The starting design was a 65-residue minibinder against ATP synthase subunit delta from Elusimicrobiaceae.

Target: MNSSDRLAVQRYAAAYNDLSATNEQAQRRAQDLRAAQEALSSVREVMTSPRVTARQKKQAVRAALSQAPETASFVELLIDAKRYPLLDAVTRRVGELLDERMGILRAEVVSARALSPEQKKQTQEALSARYGAKVEASFSVDPTLLGGLKMTCRGELIDGSLQGRLMKLQEELTH

Starting design: MKKKLTKKEMEEIVQERYELLIPPTEKVFINSQGRKPNKEEMEEIKRNAEEIAGLLMIVLKAMSQ

Structure prediction before any mutation:
Amino acid sequence: MNSSDRLAVQRYAAAYNDLSATNEQAQRRAQDLRAAQEALSSVREVMTSPRVTARQKKQAVRAALSQAPETASFVELLIDAKRYPLLDAVTRRVGELLDERMGILRAEVVSARALSPEQKKQTQEALSARYGAKVEASFSVDPTLLGGLKMTCRGELIDGSLQGRLMKLQEELTH
Amino acid sequence: MKKKLTKKEMEEIVQERYELLIPPTEKVFINSQGRKPNKEEMEEIKRNAEEIAGLLMIVLKAMSQ
């Protein structure tokens, strides 16, 4: 995605987020946009075909989003601007802006082995305590880790893995 | 070598995509109304999904020519 597209994604996402006066409205509208993106992705051929007119694409949007007219209007703006292909990125950016307005930090946690539900809860609580804010973590498994956890939050890498400690020790021994 | 889709293959694709439309469209209802749709409301969701599926069939036929 080029820099012009990145600016457009930010502008559309900010405009969508600004429709909401309260965090509760913003959360609902972000959920609507995610559901819209999911529904329309299943009929991508309709939404991207040059044989389907803008009017027909808008009819499909209204049919899928009959109960979310503000979200439907927003997708229609993307269609009119010939920016429908940005919908996935805009939806993702709206979620990020919602997190920011709600004070939620997102973390990525990578472990050598799958964590139990209790371990996941404890990890989120520890991260929340470290950052003084609510942390919502996503968890994945990378068997190449030698042990421990590799965590990224707020752009900071928190490397608790054994692999990171071994690399540091190796650097010290080669001097 | 690209293979033309048969009418049966197109119908199968359209049916699959129709079914995939229903859960996220229902989510939009639930987000708006704060409850699950009743029987009549679910039938309207299905009719809306059928309309979109009809457009998909038109597109698939055009792509196969």

Two binder helices lay across a mostly helical surface. The first ran from the target's Glu45, which paired with binder Arg17, past target Glu38 and Ala39 to Asp32 and the loop at Gln67. The second set binder Ile52, Leu56 and Val59 against a largely nonpolar patch around target Val43, Val46 and Ala60. All structures and binding effects here were computed, not measured, and may be mistaken.

## Trial 1: N48D+L56E

With N48D+L56E in place, the binder plausibly bound much worse, by prediction. Binder Asn48 had hydrogen-bonded to the backbone of target Ala63, and binder Leu56 had rested on target Glu45 and Val46. The variant could not be placed reliably. A carboxylate beside Glu45 may have been repelled, but neither change was isolated.

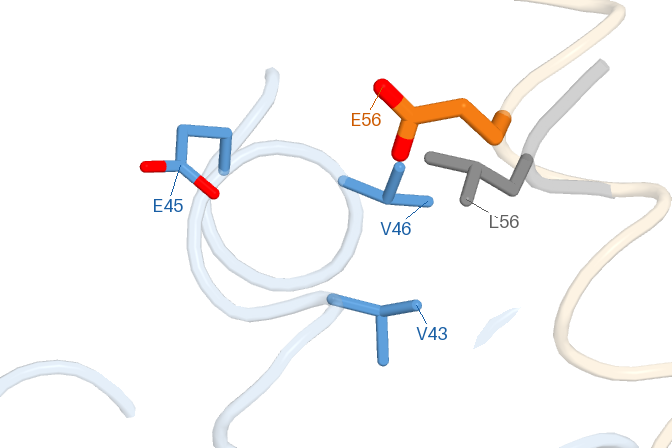
L56E near target Val43, Glu45 and Val46, with the old side chain gray, the new one orange and target residues blue. The close-ups each come from a single predicted structure, whose polar contacts are dashed; the text counts only contacts that most of the models share.

## Trial 2: S32G

Our calculations indicated that S32G strongly disfavored complex formation. Binder Ser32 had touched target Gln67 and hydrogen-bonded to its backbone; with glycine, no dependable pose emerged. Losing the side chain probably removed contact and loosened the helix.

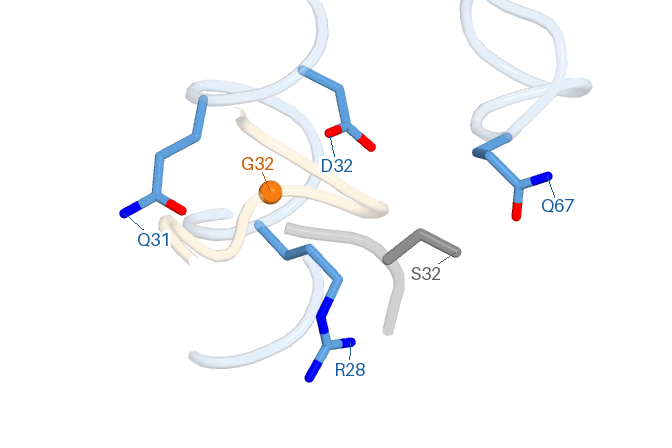
S32G laid onto the earlier design's pose, near target Arg28, Gln31, Asp32 and Gln67.

## Trial 3: N31D

Predicted affinity for the N31D variant went down. Binder Asn31 had hydrogen-bonded to target Asp32, and the variant's placement was uncertain. Aspartate likely replaced a hydrogen-bond donor with a repelling charge.

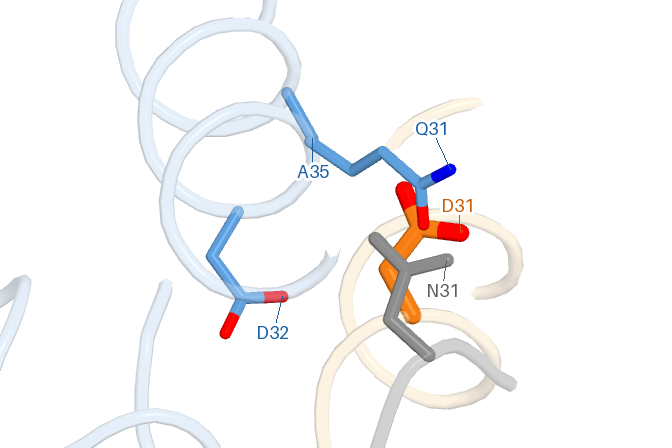
N31D laid onto the earlier design's pose, near target Gln31, Asp32 and Ala35.

## Trial 4: S32A

Under S32A, modelled binding was better, and this became the running best. Binder Ala32 gave up serine's hydrogen bond but still lay against target Gln67. The bond was evidently dispensable, and alanine's preference for helices may have explained the gain.

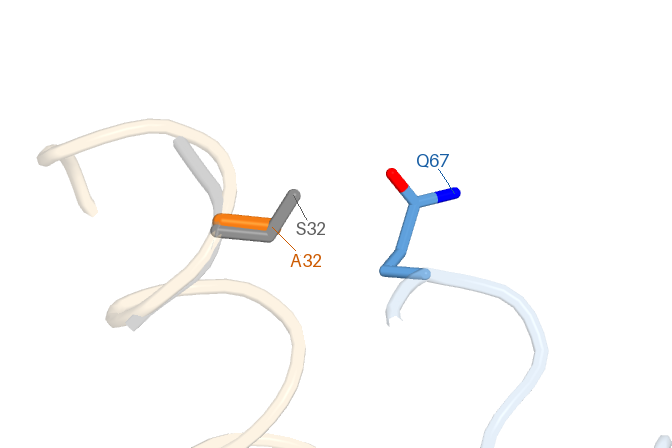
S32A beside target Gln67.

## Trial 5: L56A

L56A greatly weakened predicted binding. Binder Leu56 had covered target Glu45 and Val46, and the alanine variant found no reliable position. No charge was added this time, so the loss suggested a need for nonpolar bulk.

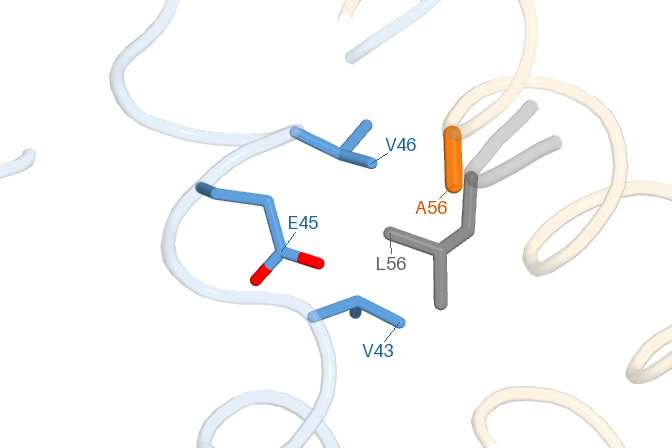
L56A near target Val43, Glu45 and Val46.

## Trial 6: L20K

Benchmarked against the running best, L20K ranked higher for predicted binding and was carried forward. Leucine and lysine at this first-helix position both only grazed target Ser42, so the contacts did not explain the gain. Lysine may have better suited a solvent-exposed edge.

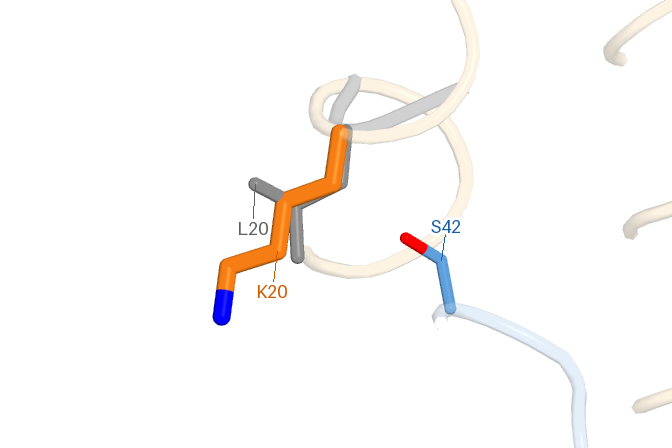
L20K beside target Ser42.

## Trial 7: A32G

With A32G, the modelled binder plausibly bound far worse. Binder Ala32 had leaned on target Gln67, and glycine again left the pose unresolved. Removing just a methyl group was costly, consistent with a need for contact or helical stability here.

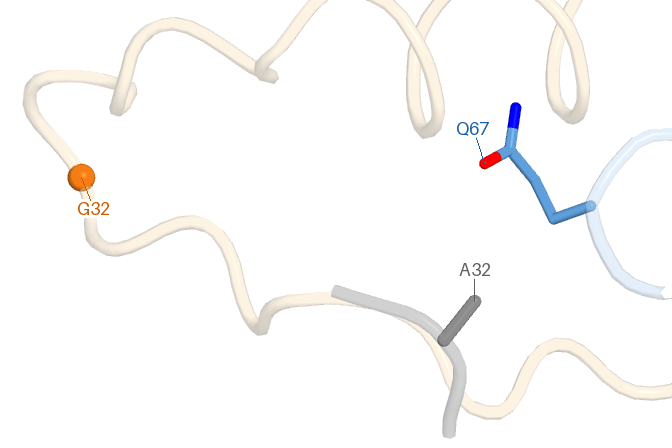
A32G laid onto the earlier design's pose, near target Gln67.

## Trial 8: K27R+A62S

Our calculations indicated that K27R+A62S favored complex formation, and both changes were kept. Binder Arg27 preserved lysine's salt bridge with target Glu38 but no longer touched target Ala35. On the second helix, Ser62 kept alanine's contact with target Arg51 and added a hydrogen bond to it. Binder Asn31 also gained a bond to the backbone of target Arg28. The added polar contacts may have helped, though credit could not be divided.

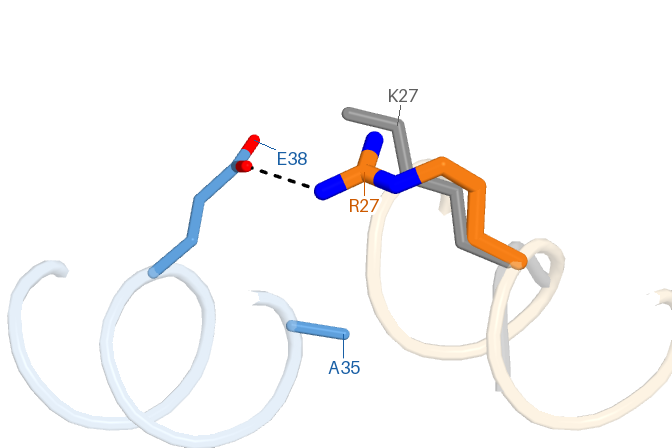
K27R near target Ala35 and Glu38.

## Trial 9: R27W+L56A

Predicted affinity for R27W+L56A fell sharply. Binder Trp27 traded the salt bridge with target Glu38 for contact with target Gln31 and Ala35, while binder Ala56 scarcely reached target Glu45 and Val46. L56A had already been costly alone, so tryptophan's own effect remained unclear.

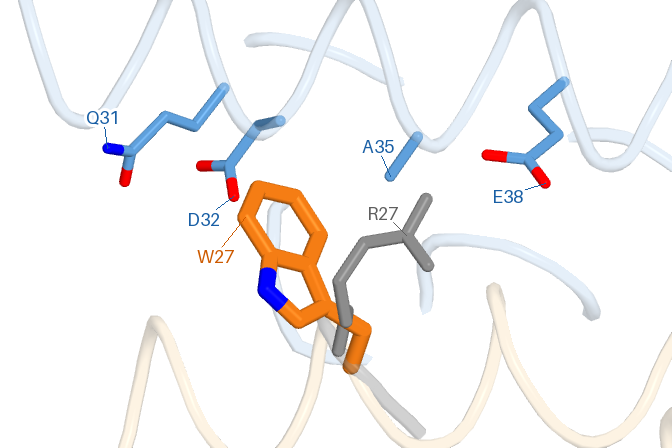
R27W near target Gln31, Asp32, Ala35 and Glu38.

## Trial 10: P24L+N31T

Under P24L+N31T, computed binding was much worse. Binder Leu24 kept proline's contacts with target Glu38 and Ala39 but lost Ala35. Binder Thr31 touched target Gln31 and Asp32 without asparagine's hydrogen bonds to Asp32 and the Arg28 backbone. Those lost bonds could have mattered, as could reshaping the helix by removing proline.

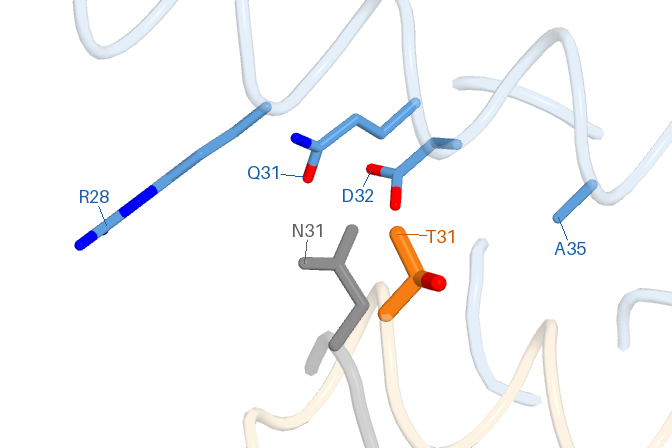
N31T near target Arg28, Gln31, Asp32 and Ala35.

## Trial 11: E51R+V59I

E51R+V59I was predicted to weaken binding greatly. Binder Glu51 had brushed target Gln59 and Ala63, and arginine brushed only Ala63. Binder Ile59 kept valine's contacts with target Glu45, Val46 and Ser49 and added Val52. Binder Asn31 lost its bond to the target's Arg28 backbone, but these modest shifts did not explain so large a drop.

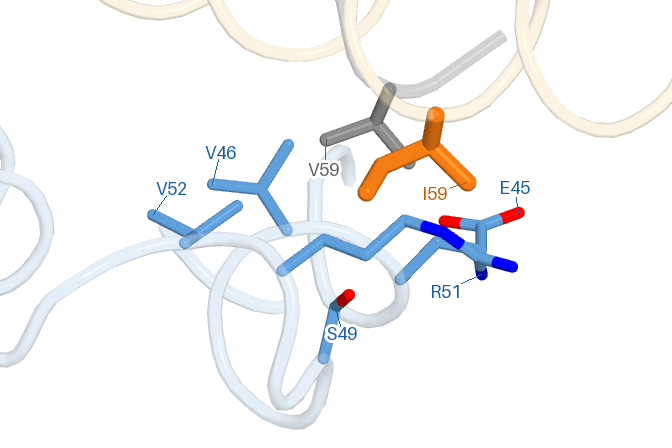
V59I near target Glu45, Val46, Ser49, Arg51 and Val52.

## Trial 12: N48F+I52Y

Against the running best, N48F+I52Y ranked far lower for predicted binding. Binder Ile52 had nestled among target Val43, Ala60, Ala63 and Ala64, with binder Asn48 bonded to the Ala63 backbone. No trustworthy complex resulted. The aromatic rings may have crowded this patch, and phenylalanine's side chain could not supply the hydrogen bond.

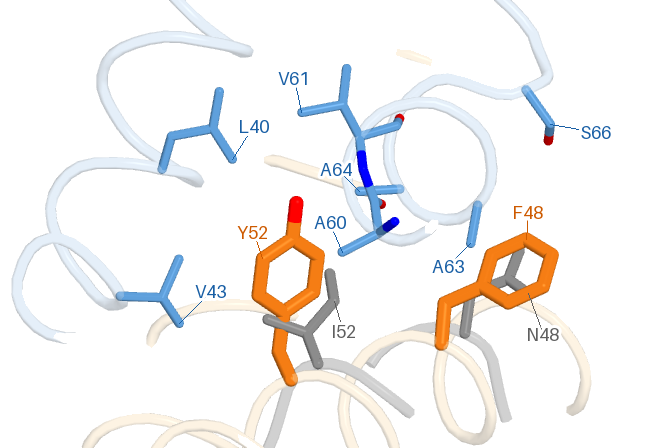
I52Y and N48F near target Leu40, Val43, Ala60, Val61, Ala63, Ala64 and Ser66.

## Trial 13: V28N+I52L

With V28N+I52L in place, the model suggested much poorer binding. Binder Val28 had touched target Leu65, Gln67 and Ala68; asparagine retained only Leu65. Binder Leu52 reached only target Ala60, and binder Asn31 and Asn48 lost their hydrogen bonds. Nonpolar packing seemed to have suffered on both helices.

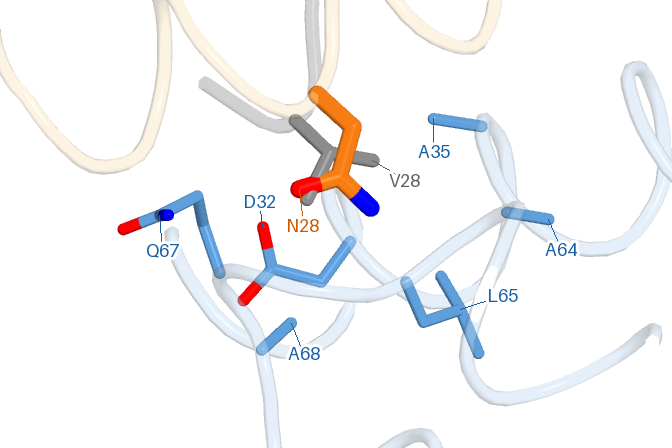
V28N near target Asp32, Ala35, Ala64, Leu65, Gln67 and Ala68.

## Trial 14: I52A

Our calculations indicated that I52A heavily disfavored the complex. Binder Ala52 touched target Ala60 but lost isoleucine's contacts with Val43, Ala63 and Ala64. The short side chain presumably left the patch underfilled.

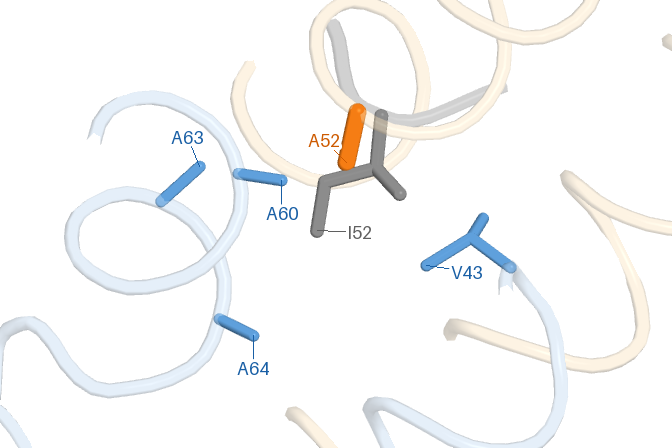
I52A near target Val43, Ala60, Ala63 and Ala64.

## Trial 15: K20T+N48V

Predicted affinity for K20T+N48V dropped steeply. Binder Thr20, like lysine, only skimmed target Ser42. Binder Val48 still touched target Ala63 but lost the backbone hydrogen bond. That loss may have contributed, as may the low helix preference of both beta-branched residues.

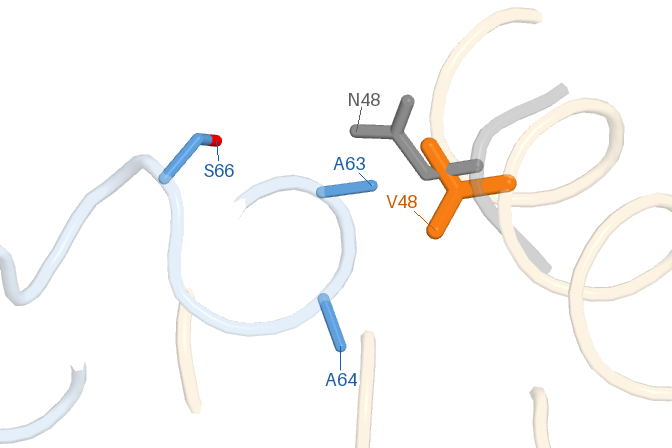
N48V near target Ala63, Ala64 and Ser66.

## Trial 16: I52L

Under I52L alone, modelled binding was worse. Of isoleucine's target partners, leucine kept only Ala60, and binder Asn48 lost its bond to the target's Ala63 backbone. The two side chains are isomers, so shape appeared to matter. The larger drop in trial 13 suggested that V28N had carried its own cost.

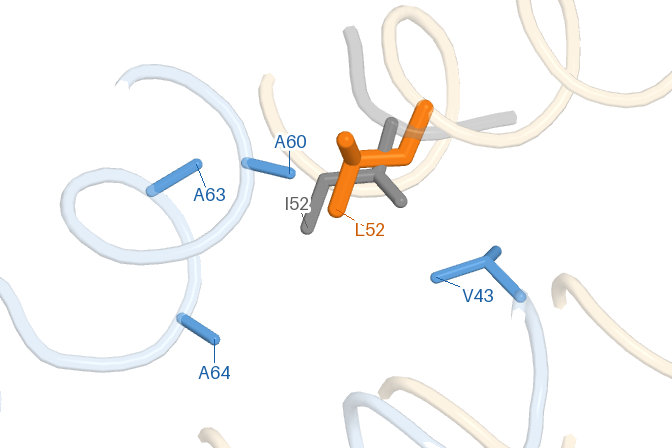
I52L near target Val43, Ala60, Ala63 and Ala64.

## Trial 17: T25S+A32K

T25S+A32K left predicted binding about unchanged and was not kept. Binder Thr25 had only grazed target Ala63 and Ala64, whereas serine hydrogen-bonded to the Ala64 backbone. Binder Lys32 touched target Gln67 as alanine had. Binder Asn48 lost its bond and binder Val28 lost target Leu65, so gains and losses may have cancelled.

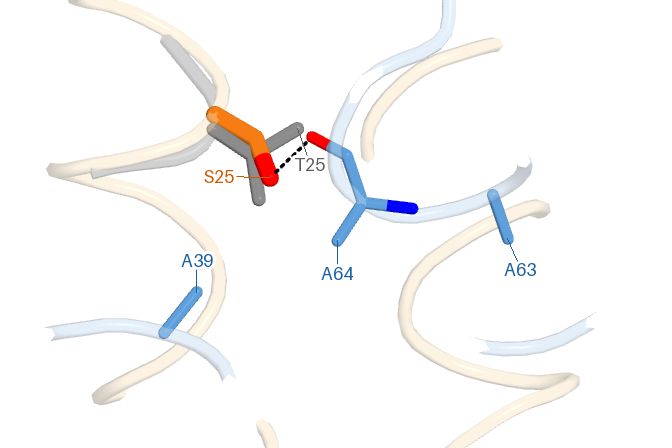
T25S near target Ala39, Ala63 and Ala64.

## Trial 18: Q33S

Benchmarked against the running best, Q33S ranked about equally for predicted binding and was not adopted. Binder Gln33 had hydrogen-bonded to target Gln67, while serine made no lasting contact. Binder Asn31 also lost its bond to the target's Arg28 backbone. Neither bond appeared essential.

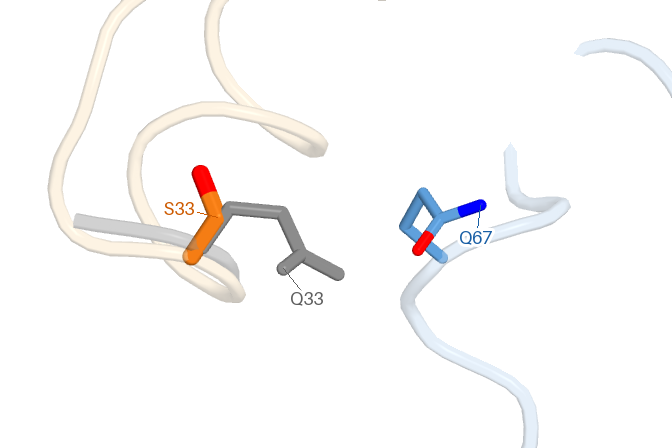
Q33S near target Gln67.

## Trial 19: V28I+V59Y

With V28I+V59Y in place, the binder plausibly bound better, by calculation, and both changes were kept. Binder Ile28 retained target Leu65 and Gln67 and exchanged Ala68 for Ala35. Binder Tyr59 met target Glu45, Val46 and Ser49, as valine had. Binder Leu55 shifted from target Val46 to Gln59 and Ala60, and binder Ser62 lost its packing against target Arg51. The larger side chains may have filled the interface better, but neither was tested alone.

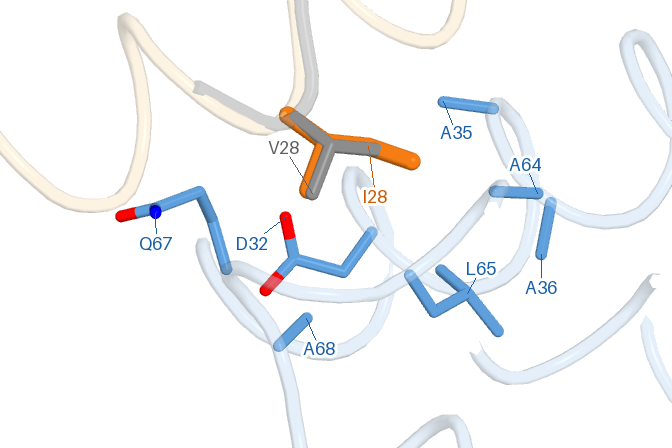
V28I near target Asp32, Ala35, Ala36, Ala64, Leu65, Gln67 and Ala68.

## The resulting design

The best design carried L20K+K27R+V28I+S32A+V59Y+A62S. It was predicted to bind far better than the start, with a confidently modelled interface.

Final design: MKKKLTKKEMEEIVQERYEKLIPPTERIFINAQGRKPNKEEMEEIKRNAEEIAGLLMIYLKSMSQ

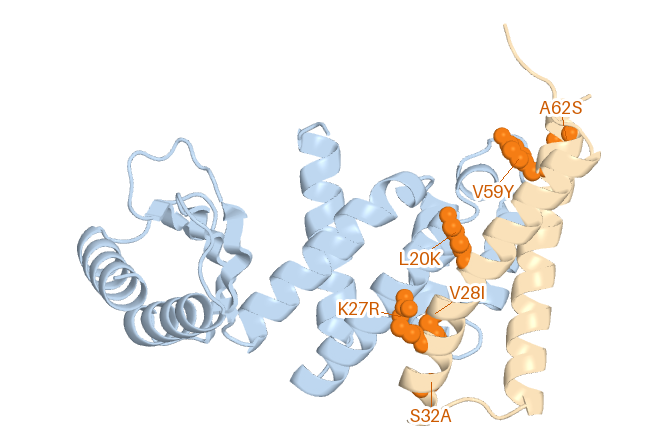
The whole final complex, with the target pale blue, the binder pale orange and side chains that differ from the start as orange spheres.

## What the target wanted

On the binder's second helix, the predictions favored isoleucine at 52, fitted among target Val43, Ala60, Ala63 and Ala64, and leucine at 56, over target Glu45 and Val46. Shrinking either was costly, and even leucine fell short at 52. Asn48, bonded to the target's Ala63 backbone, seemed worth keeping, though it was only replaced alongside other changes.

On the first helix, they favored asparagine at 31 facing target Asp32, alanine at 32 against target Gln67, and lysine at the peripheral position 20. Paired changes supported a nonpolar side chain at binder position 28 near target Leu65, arginine at 27 opposite target Glu38, and room for tyrosine at 59 on the second helix. Binder Arg17 paired with target Glu45 but was never varied, while Gln33 proved replaceable.

The predictions argued against glycine at binder position 32, aspartate at 31 and, less certainly, an acid at 56 or aromatic bulk at 48 and 52 together. Overall, they favored closely fitted nonpolar side chains at the center, edged by polar groups that complemented the target's acids.